Q: The target is the GST C-terminal domain of the stringent starvation protein A homolog from Coxiella burnetii.

Target sequence: YPVARSRCRLLMYRIERNFYHSMKIIEEGTPKQAETEREFLTKELIELDPVFGEKTYFMNDDFTLVDCVMAPLLWRLPHLGVHVPPRAAKSMYKYKKLIFERESFKASLSESESEL

Starting nanobody, numbered sequentially like the target: EVQLVESGGGLVQPGGSLRLSCAASRFFIYAYNMYWVRQAPGKGLEWVSEIKGDSGTTKYPDSVKGRFTISRDNAKNTLYLQMNSLRPEDTAVYYCAARSNANYSTDLNDFDYRGQGTLVTVSS

The predicted pose of the binder on its target:
Amino acid sequence: YPVARSRCRLLMYRIERNFYHSMKIIEEGTPKQAETEREFLTKELIELDPVFGEKTYFMNDDFTLVDCVMAPLLWRLPHLGVHVPPRAAKSMYKYKKLIFERESFKASLSESESEL
Amino acid sequence: EVQLVESGGGLVQPGGSLRLSCAASRFFIYAYNMYWVRQAPGKGLEWVSEIKGDSGTTKYPDSVKGRFTISRDNAKNTLYLQMNSLRPEDTAVYYCAARSNANYSTDLNDFDYRGQGTLVTVSS
């Protein structure tokens, strides 16, 4: 219980540091910086695809706060111009469908996120 | 921007032990095949350990098998190399490296990411 909770917090931190940094560059950088970062983020999501497939949720059999950090990132990808090829990331897309269809995720969407 | 930063190198006597660490930023090490490679003075690169991203399976050449252990802490995004029973011929700069799971190359110059290295000196 305390060990599992500590691991969850470290994963949330890692997702935020690795991916949200990229999102900020895409939104605020020069066009060249943004395009380089889209390519980087696409590559890293493809590399993560087997990890999305190991468990029902991200690295866990149960839904956790880690999914609450991961799901908004995945929801925003089209808005950021990040288009991960579905055949390169089959497990990620299964995960997206599972998470985005949860009533708790739908209820948590902001008005702007719903209209994207 | 992507960084692999090795640490833990130093001077040790023959028969001693060291633990190397490699902290990764901007990517998840568990999504990659991770490696330790070394370069002795005046020599080329030599592979010393591998941990597979998808299975966690480890591999070692005969020269270090039984003495070196690769491991990782995925939550800390850190790779380790435990080196025991060190010999003078283990003296080298040790590099942490990453290769895509989809890349089946065995070329020691074909890594997606490689650190700047940490020096290990085994001497009396």

A: All structures and outcomes here come from predictions of the interface, not from measurements.

Q: What does the binder mutation Y30I do in CDR1?

A: It is predicted to boost binding greatly. Tyrosine lies against target L48, V51 and M59, whereas isoleucine keeps only V51, and binder F27 gains a backbone hydrogen bond to target N18. A compact side chain may let the loop settle better. This becomes the working design.

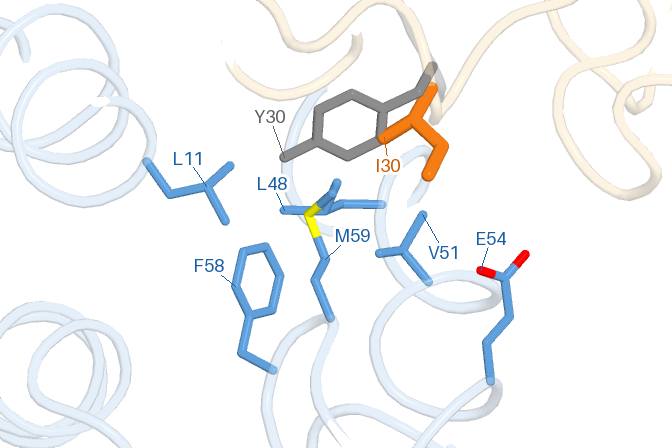
Y30I near target L48, V51 and M59, with the old side chain gray, the new one orange and target residues blue. Dashes in these pictures mark polar contacts in a single prediction; the text follows the consensus of the predictions, so the two can differ.

Q: And F28L, in the same loop?

A: It is expected to hurt. Phenylalanine nestles among target R14, I15, N18, F19 and L48, while leucine reaches just F19 and L48. Though still hydrophobic, it probably fills too little of this site. The binder keeps F28.

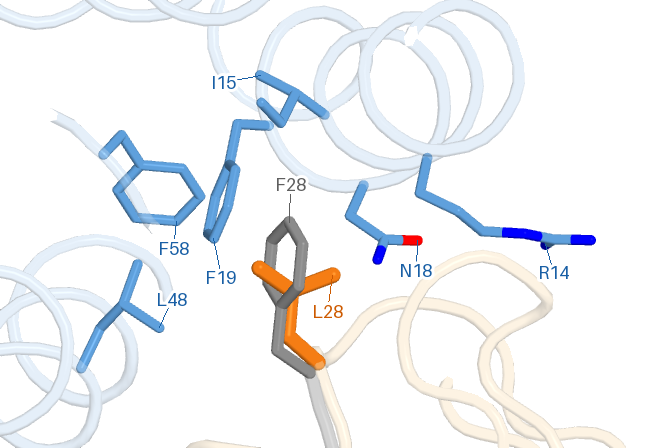
F28L among target R14, I15, N18, F19 and L48.

Q: How does I30L+D54T+Y113F fare, spanning all three CDRs?

A: The combination is computed to be unfavorable and is dropped. Binder L30 touches target M59 as well as V51, and T54 in CDR2 meets target P50. In CDR3, however, F113 lacks the hydroxyl that hydrogen-bonds to target K43 and E44. That loss is a plausible cause, though this trial does not isolate it.

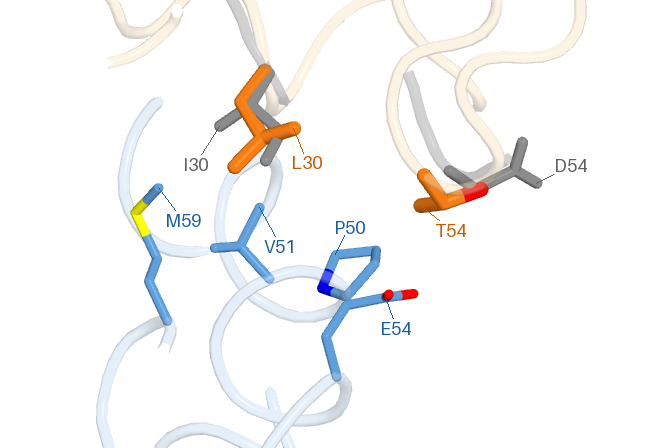
I30L and D54T beside target P50, V51, E54 and M59.

Q: What about I30V alone?

A: It is predicted to be roughly neutral. Both side chains rest on target V51, and both branch at the beta carbon, so that shape may matter more than isoleucine's extra carbon. The working design retains I30.

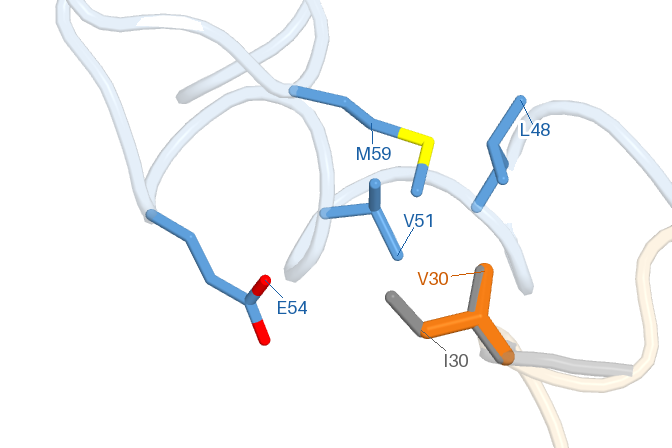
I30V near target L48, V51 and M59.

Q: What happens with Y32I+D54K+Y113R?

A: This variant is predicted to bind far worse and is set aside. Binder Y32, in CDR1, and Y113 both give up hydrogen bonds to target K43 and E44. The new arginine forms a salt bridge with target E47 but sits near the like charge of K43, while the lysine, like the aspartate before it, only grazes target E54. Binder R26 also loses its packing against target H21, and binder A31 and S100 their contacts with target E47. No single mutation can be blamed.

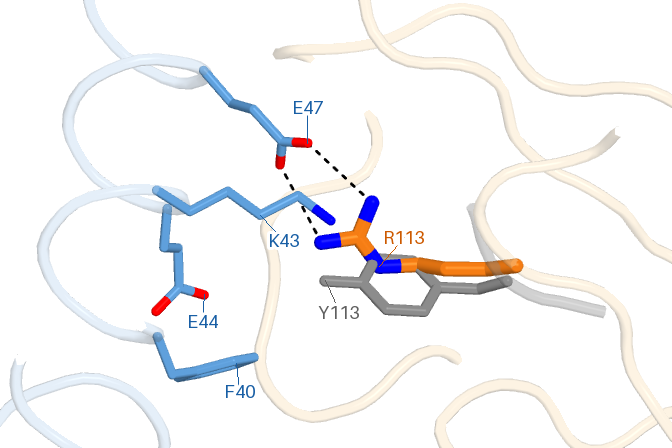
Y113R beside target F40, K43, E44 and E47.

Q: How does F28Q compare with the working design?

A: It is predicted to be strongly deleterious, so F28 stays. The variant cannot be placed reliably on the target, leaving its contacts unknown. A polar amide is presumably a poor substitute for a ring lying against target I15, F19 and L48.

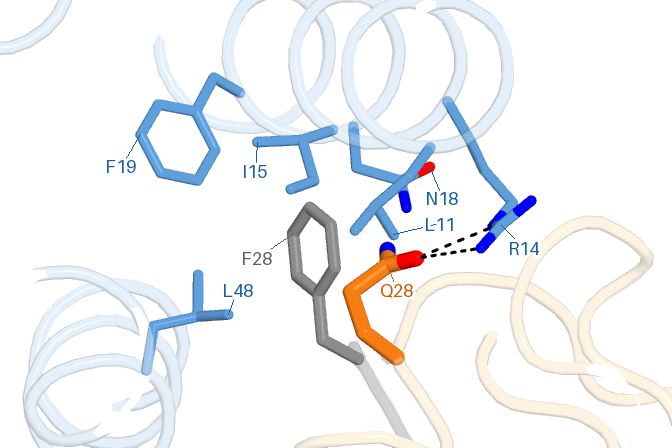
F28Q with target I15, N18, F19 and L48.

Q: What does Y32T do?

A: It is expected to hurt badly and is not kept. No dependable bound arrangement emerges. Threonine has a hydroxyl, but is probably too short to reproduce tyrosine's hydrogen bonds to target K43 and E44 or its packing along E44 and E47.

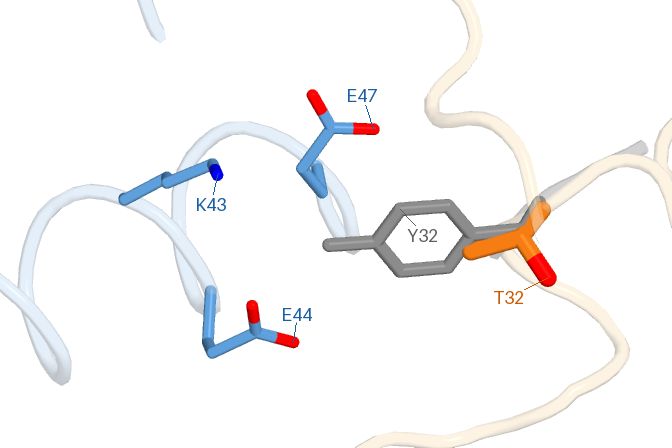
Y32T with target K43, E44 and E47.

Q: And D54V, in CDR2?

A: It is computed to be favorable and joins the working design. Aspartate merely brushes target E54, whereas valine sits against P50, V51 and E54. The gain likely comes from covering a nonpolar patch, and perhaps from removing a negative charge near the glutamate.

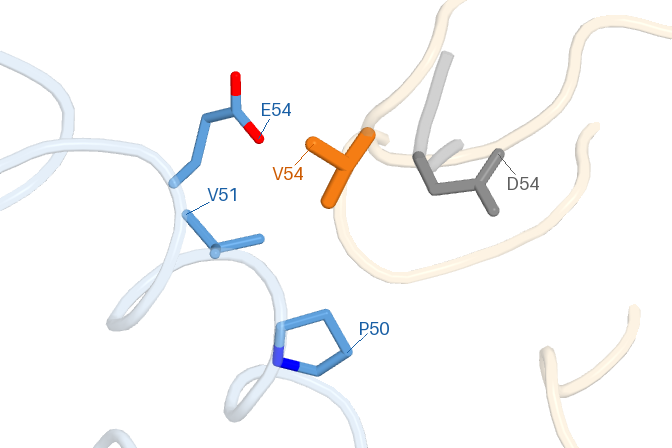
D54V beside target P50, V51 and E54.

Q: What is the outcome of N101R, in CDR3?

A: Predicted binding is about unchanged. Asparagine skims target E47 and P50, while arginine lies against P50 and hydrogen-bonds to the backbone of target I46. The contacts do not explain why this brings no clear gain. The working design stays as it is.

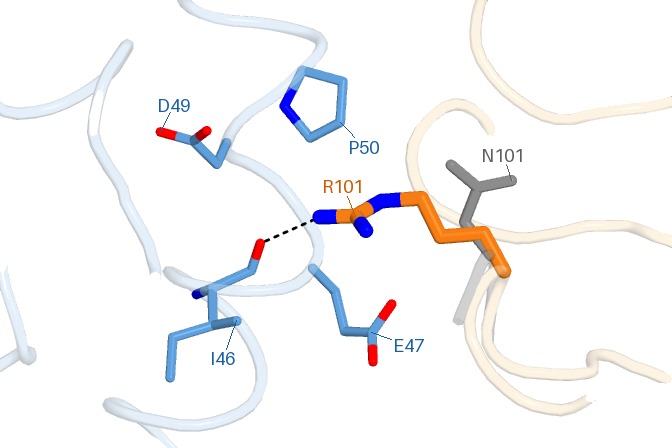
N101R near target I46, E47 and P50.

Q: Back in CDR1, what about R26Q?

A: It is predicted to diminish binding sharply, and R26 is retained. Arginine forms a salt bridge with target E37, hydrogen-bonds to S22, makes a backbone hydrogen bond with N18, and leans on H21 and F40. The variant's placement is uncertain, but a shorter, uncharged glutamine cannot supply that salt bridge.

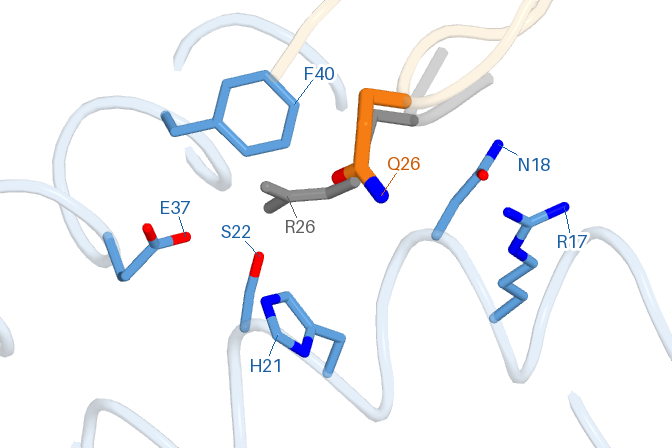
R26Q with target N18, H21, S22, E37 and F40.

Q: How does A31R turn out?

A: It is computed to be highly unfavorable and is discarded. This CDR1 alanine tucks against target E47 and L48. There is no trustworthy model of the arginine complex, but the site may simply lack room, however attractive the nearby acids look.

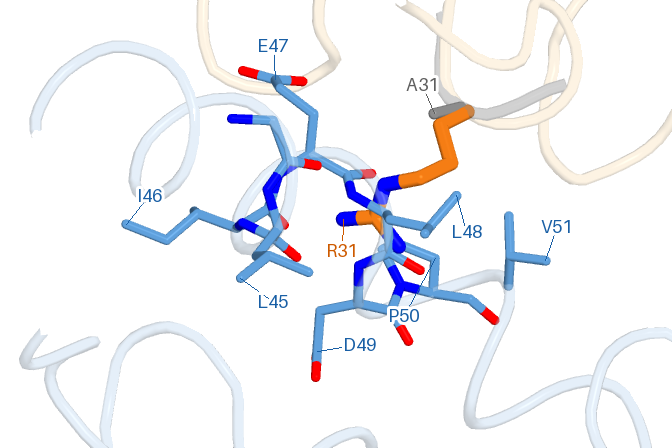
A31R laid onto the working design's pose, near target E44, E47, L48 and V51.

Q: What does the trial of Y32F show?

A: The variant is predicted to bind worse, so Y32 remains. Phenylalanine still touches target E47 but loses the packing on E44 and the hydrogen bonds to K43 and E44. Binder F27, A31 and D112 also lose contacts with target N18, E47 and K43, respectively, suggesting that the hydroxyl helps seat the wider interface.

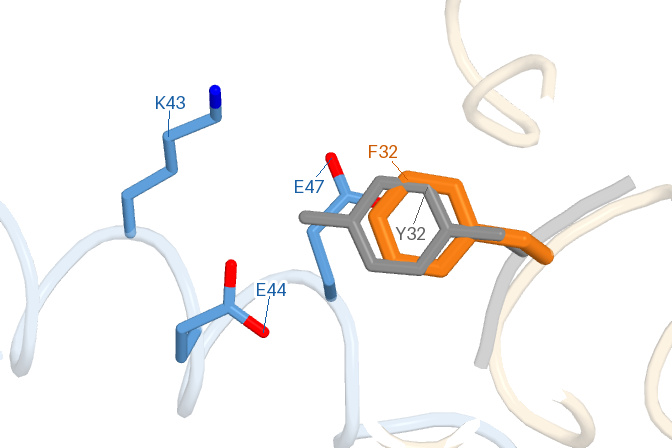
Y32F beside target K43, E44 and E47.

Q: And A31K?

A: It is expected to hurt severely, and alanine stays. As with arginine, the complex is too uncertain to read. Both results suggest that a long, charged side chain cannot fit where a methyl group meets target E47 and L48.

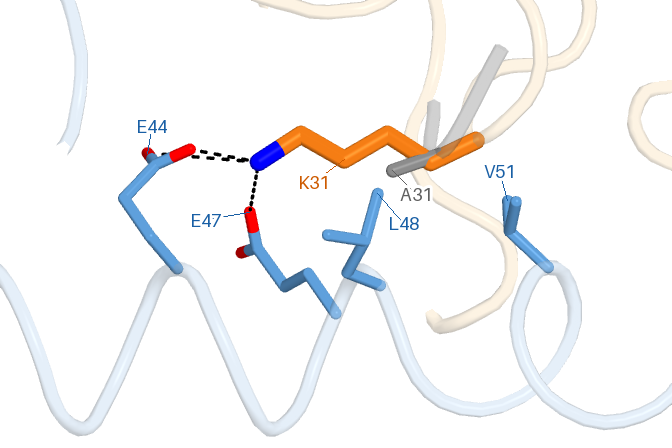
A31K with target E44, E47, L48 and V51.

Q: What comes of F28D?

A: It is predicted to diminish binding greatly and is left out. In the working design, the ring contacts target R14, I15, N18, F19, L48 and also F58. Aspartate yields no reliable complex, plausibly because burying a charge in this largely nonpolar site is costly, even near R14.

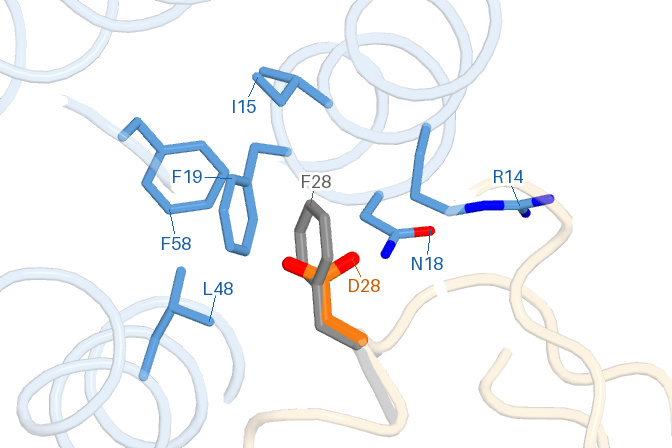
F28D laid onto the working design's pose, among target R14, I15, F19, L48 and F58.

Q: How does R26Q+F28W+I30Y do?

A: Together they are predicted to be very deleterious, and none is adopted. The new contacts cannot be assigned with confidence. The binder loses the arginine that pairs with target E37 and the isoleucine against V51 and M59, both preferred in earlier single comparisons, so tryptophan's own effect is unknown.

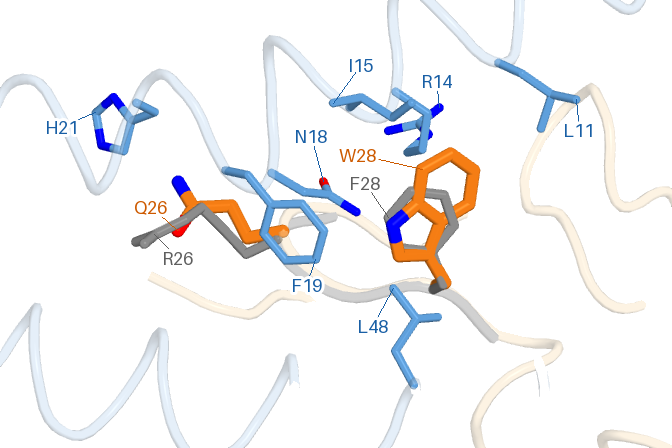
F28W and R26Q laid onto the working design's pose, near target I15, N18, F19 and H21.

Q: What about N101R+A102F+T106P, all in CDR3?

A: This set is expected to help, and all three enter the working design. Binder R101 again reaches target P50 and the I46 backbone, and F102 covers target I46 and E47, where alanine has no lasting contact. Binder position 106 makes no steady contact before or after, and binder D112 loses its salt bridge to target K43. Since N101R alone is about neutral, the new ring is a plausible contributor, but proline may shape the loop, or the mutations may cooperate.

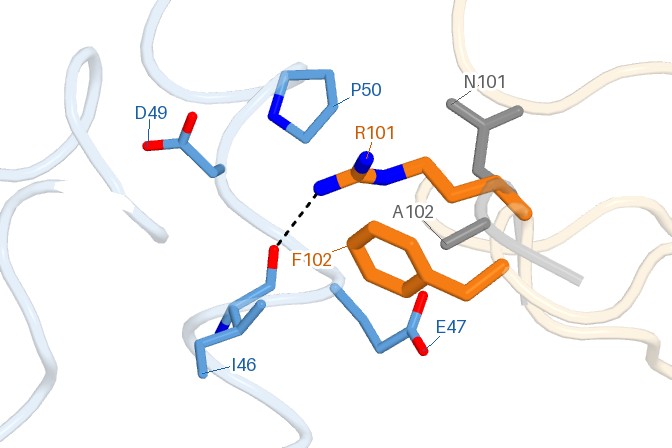
N101R and A102F beside target I46, E47, D49 and P50.

Q: Which design is best overall?

A: The one carrying Y30I+D54V+N101R+A102F+T106P. It is predicted to bind far better than the start, with a confidently modelled interface.

Its sequence: EVQLVESGGGLVQPGGSLRLSCAASRFFIIAYNMYWVRQAPGKGLEWVSEIKGVSGTTKYPDSVKGRFTISRDNAKNTLYLQMNSLRPEDTAVYYCAARSRFNYSPDLNDFDYRGQGTLVTVSS

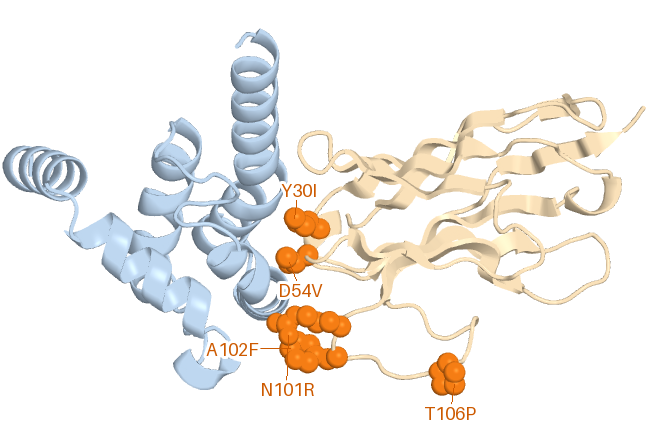
The whole complex, with the target pale blue, the binder pale orange and side chains that differ from the start as orange spheres.

Q: What does this target want from a binder?

A: The predictions favor an interface built around the binder's CDR1. Arginine at 26 pairs with target E37, phenylalanine at 28 fills the site around target I15, F19 and L48, and tyrosine at 32 hydrogen-bonds to target K43 and E44. Binder Y113 shares those partners, though it is changed only in combinations. Binder position 31 does best as a small alanine, and 30 as isoleucine or valine.

Beyond CDR1, they favor valine at binder 54, against target P50 and V51, and the CDR3 set of R101, F102 and P106 taken together. They disfavor smaller or polar replacements for binder F28, glutamine at 26, tyrosine at 30, long positive side chains at 31, and removing either the ring or the hydroxyl of Y32.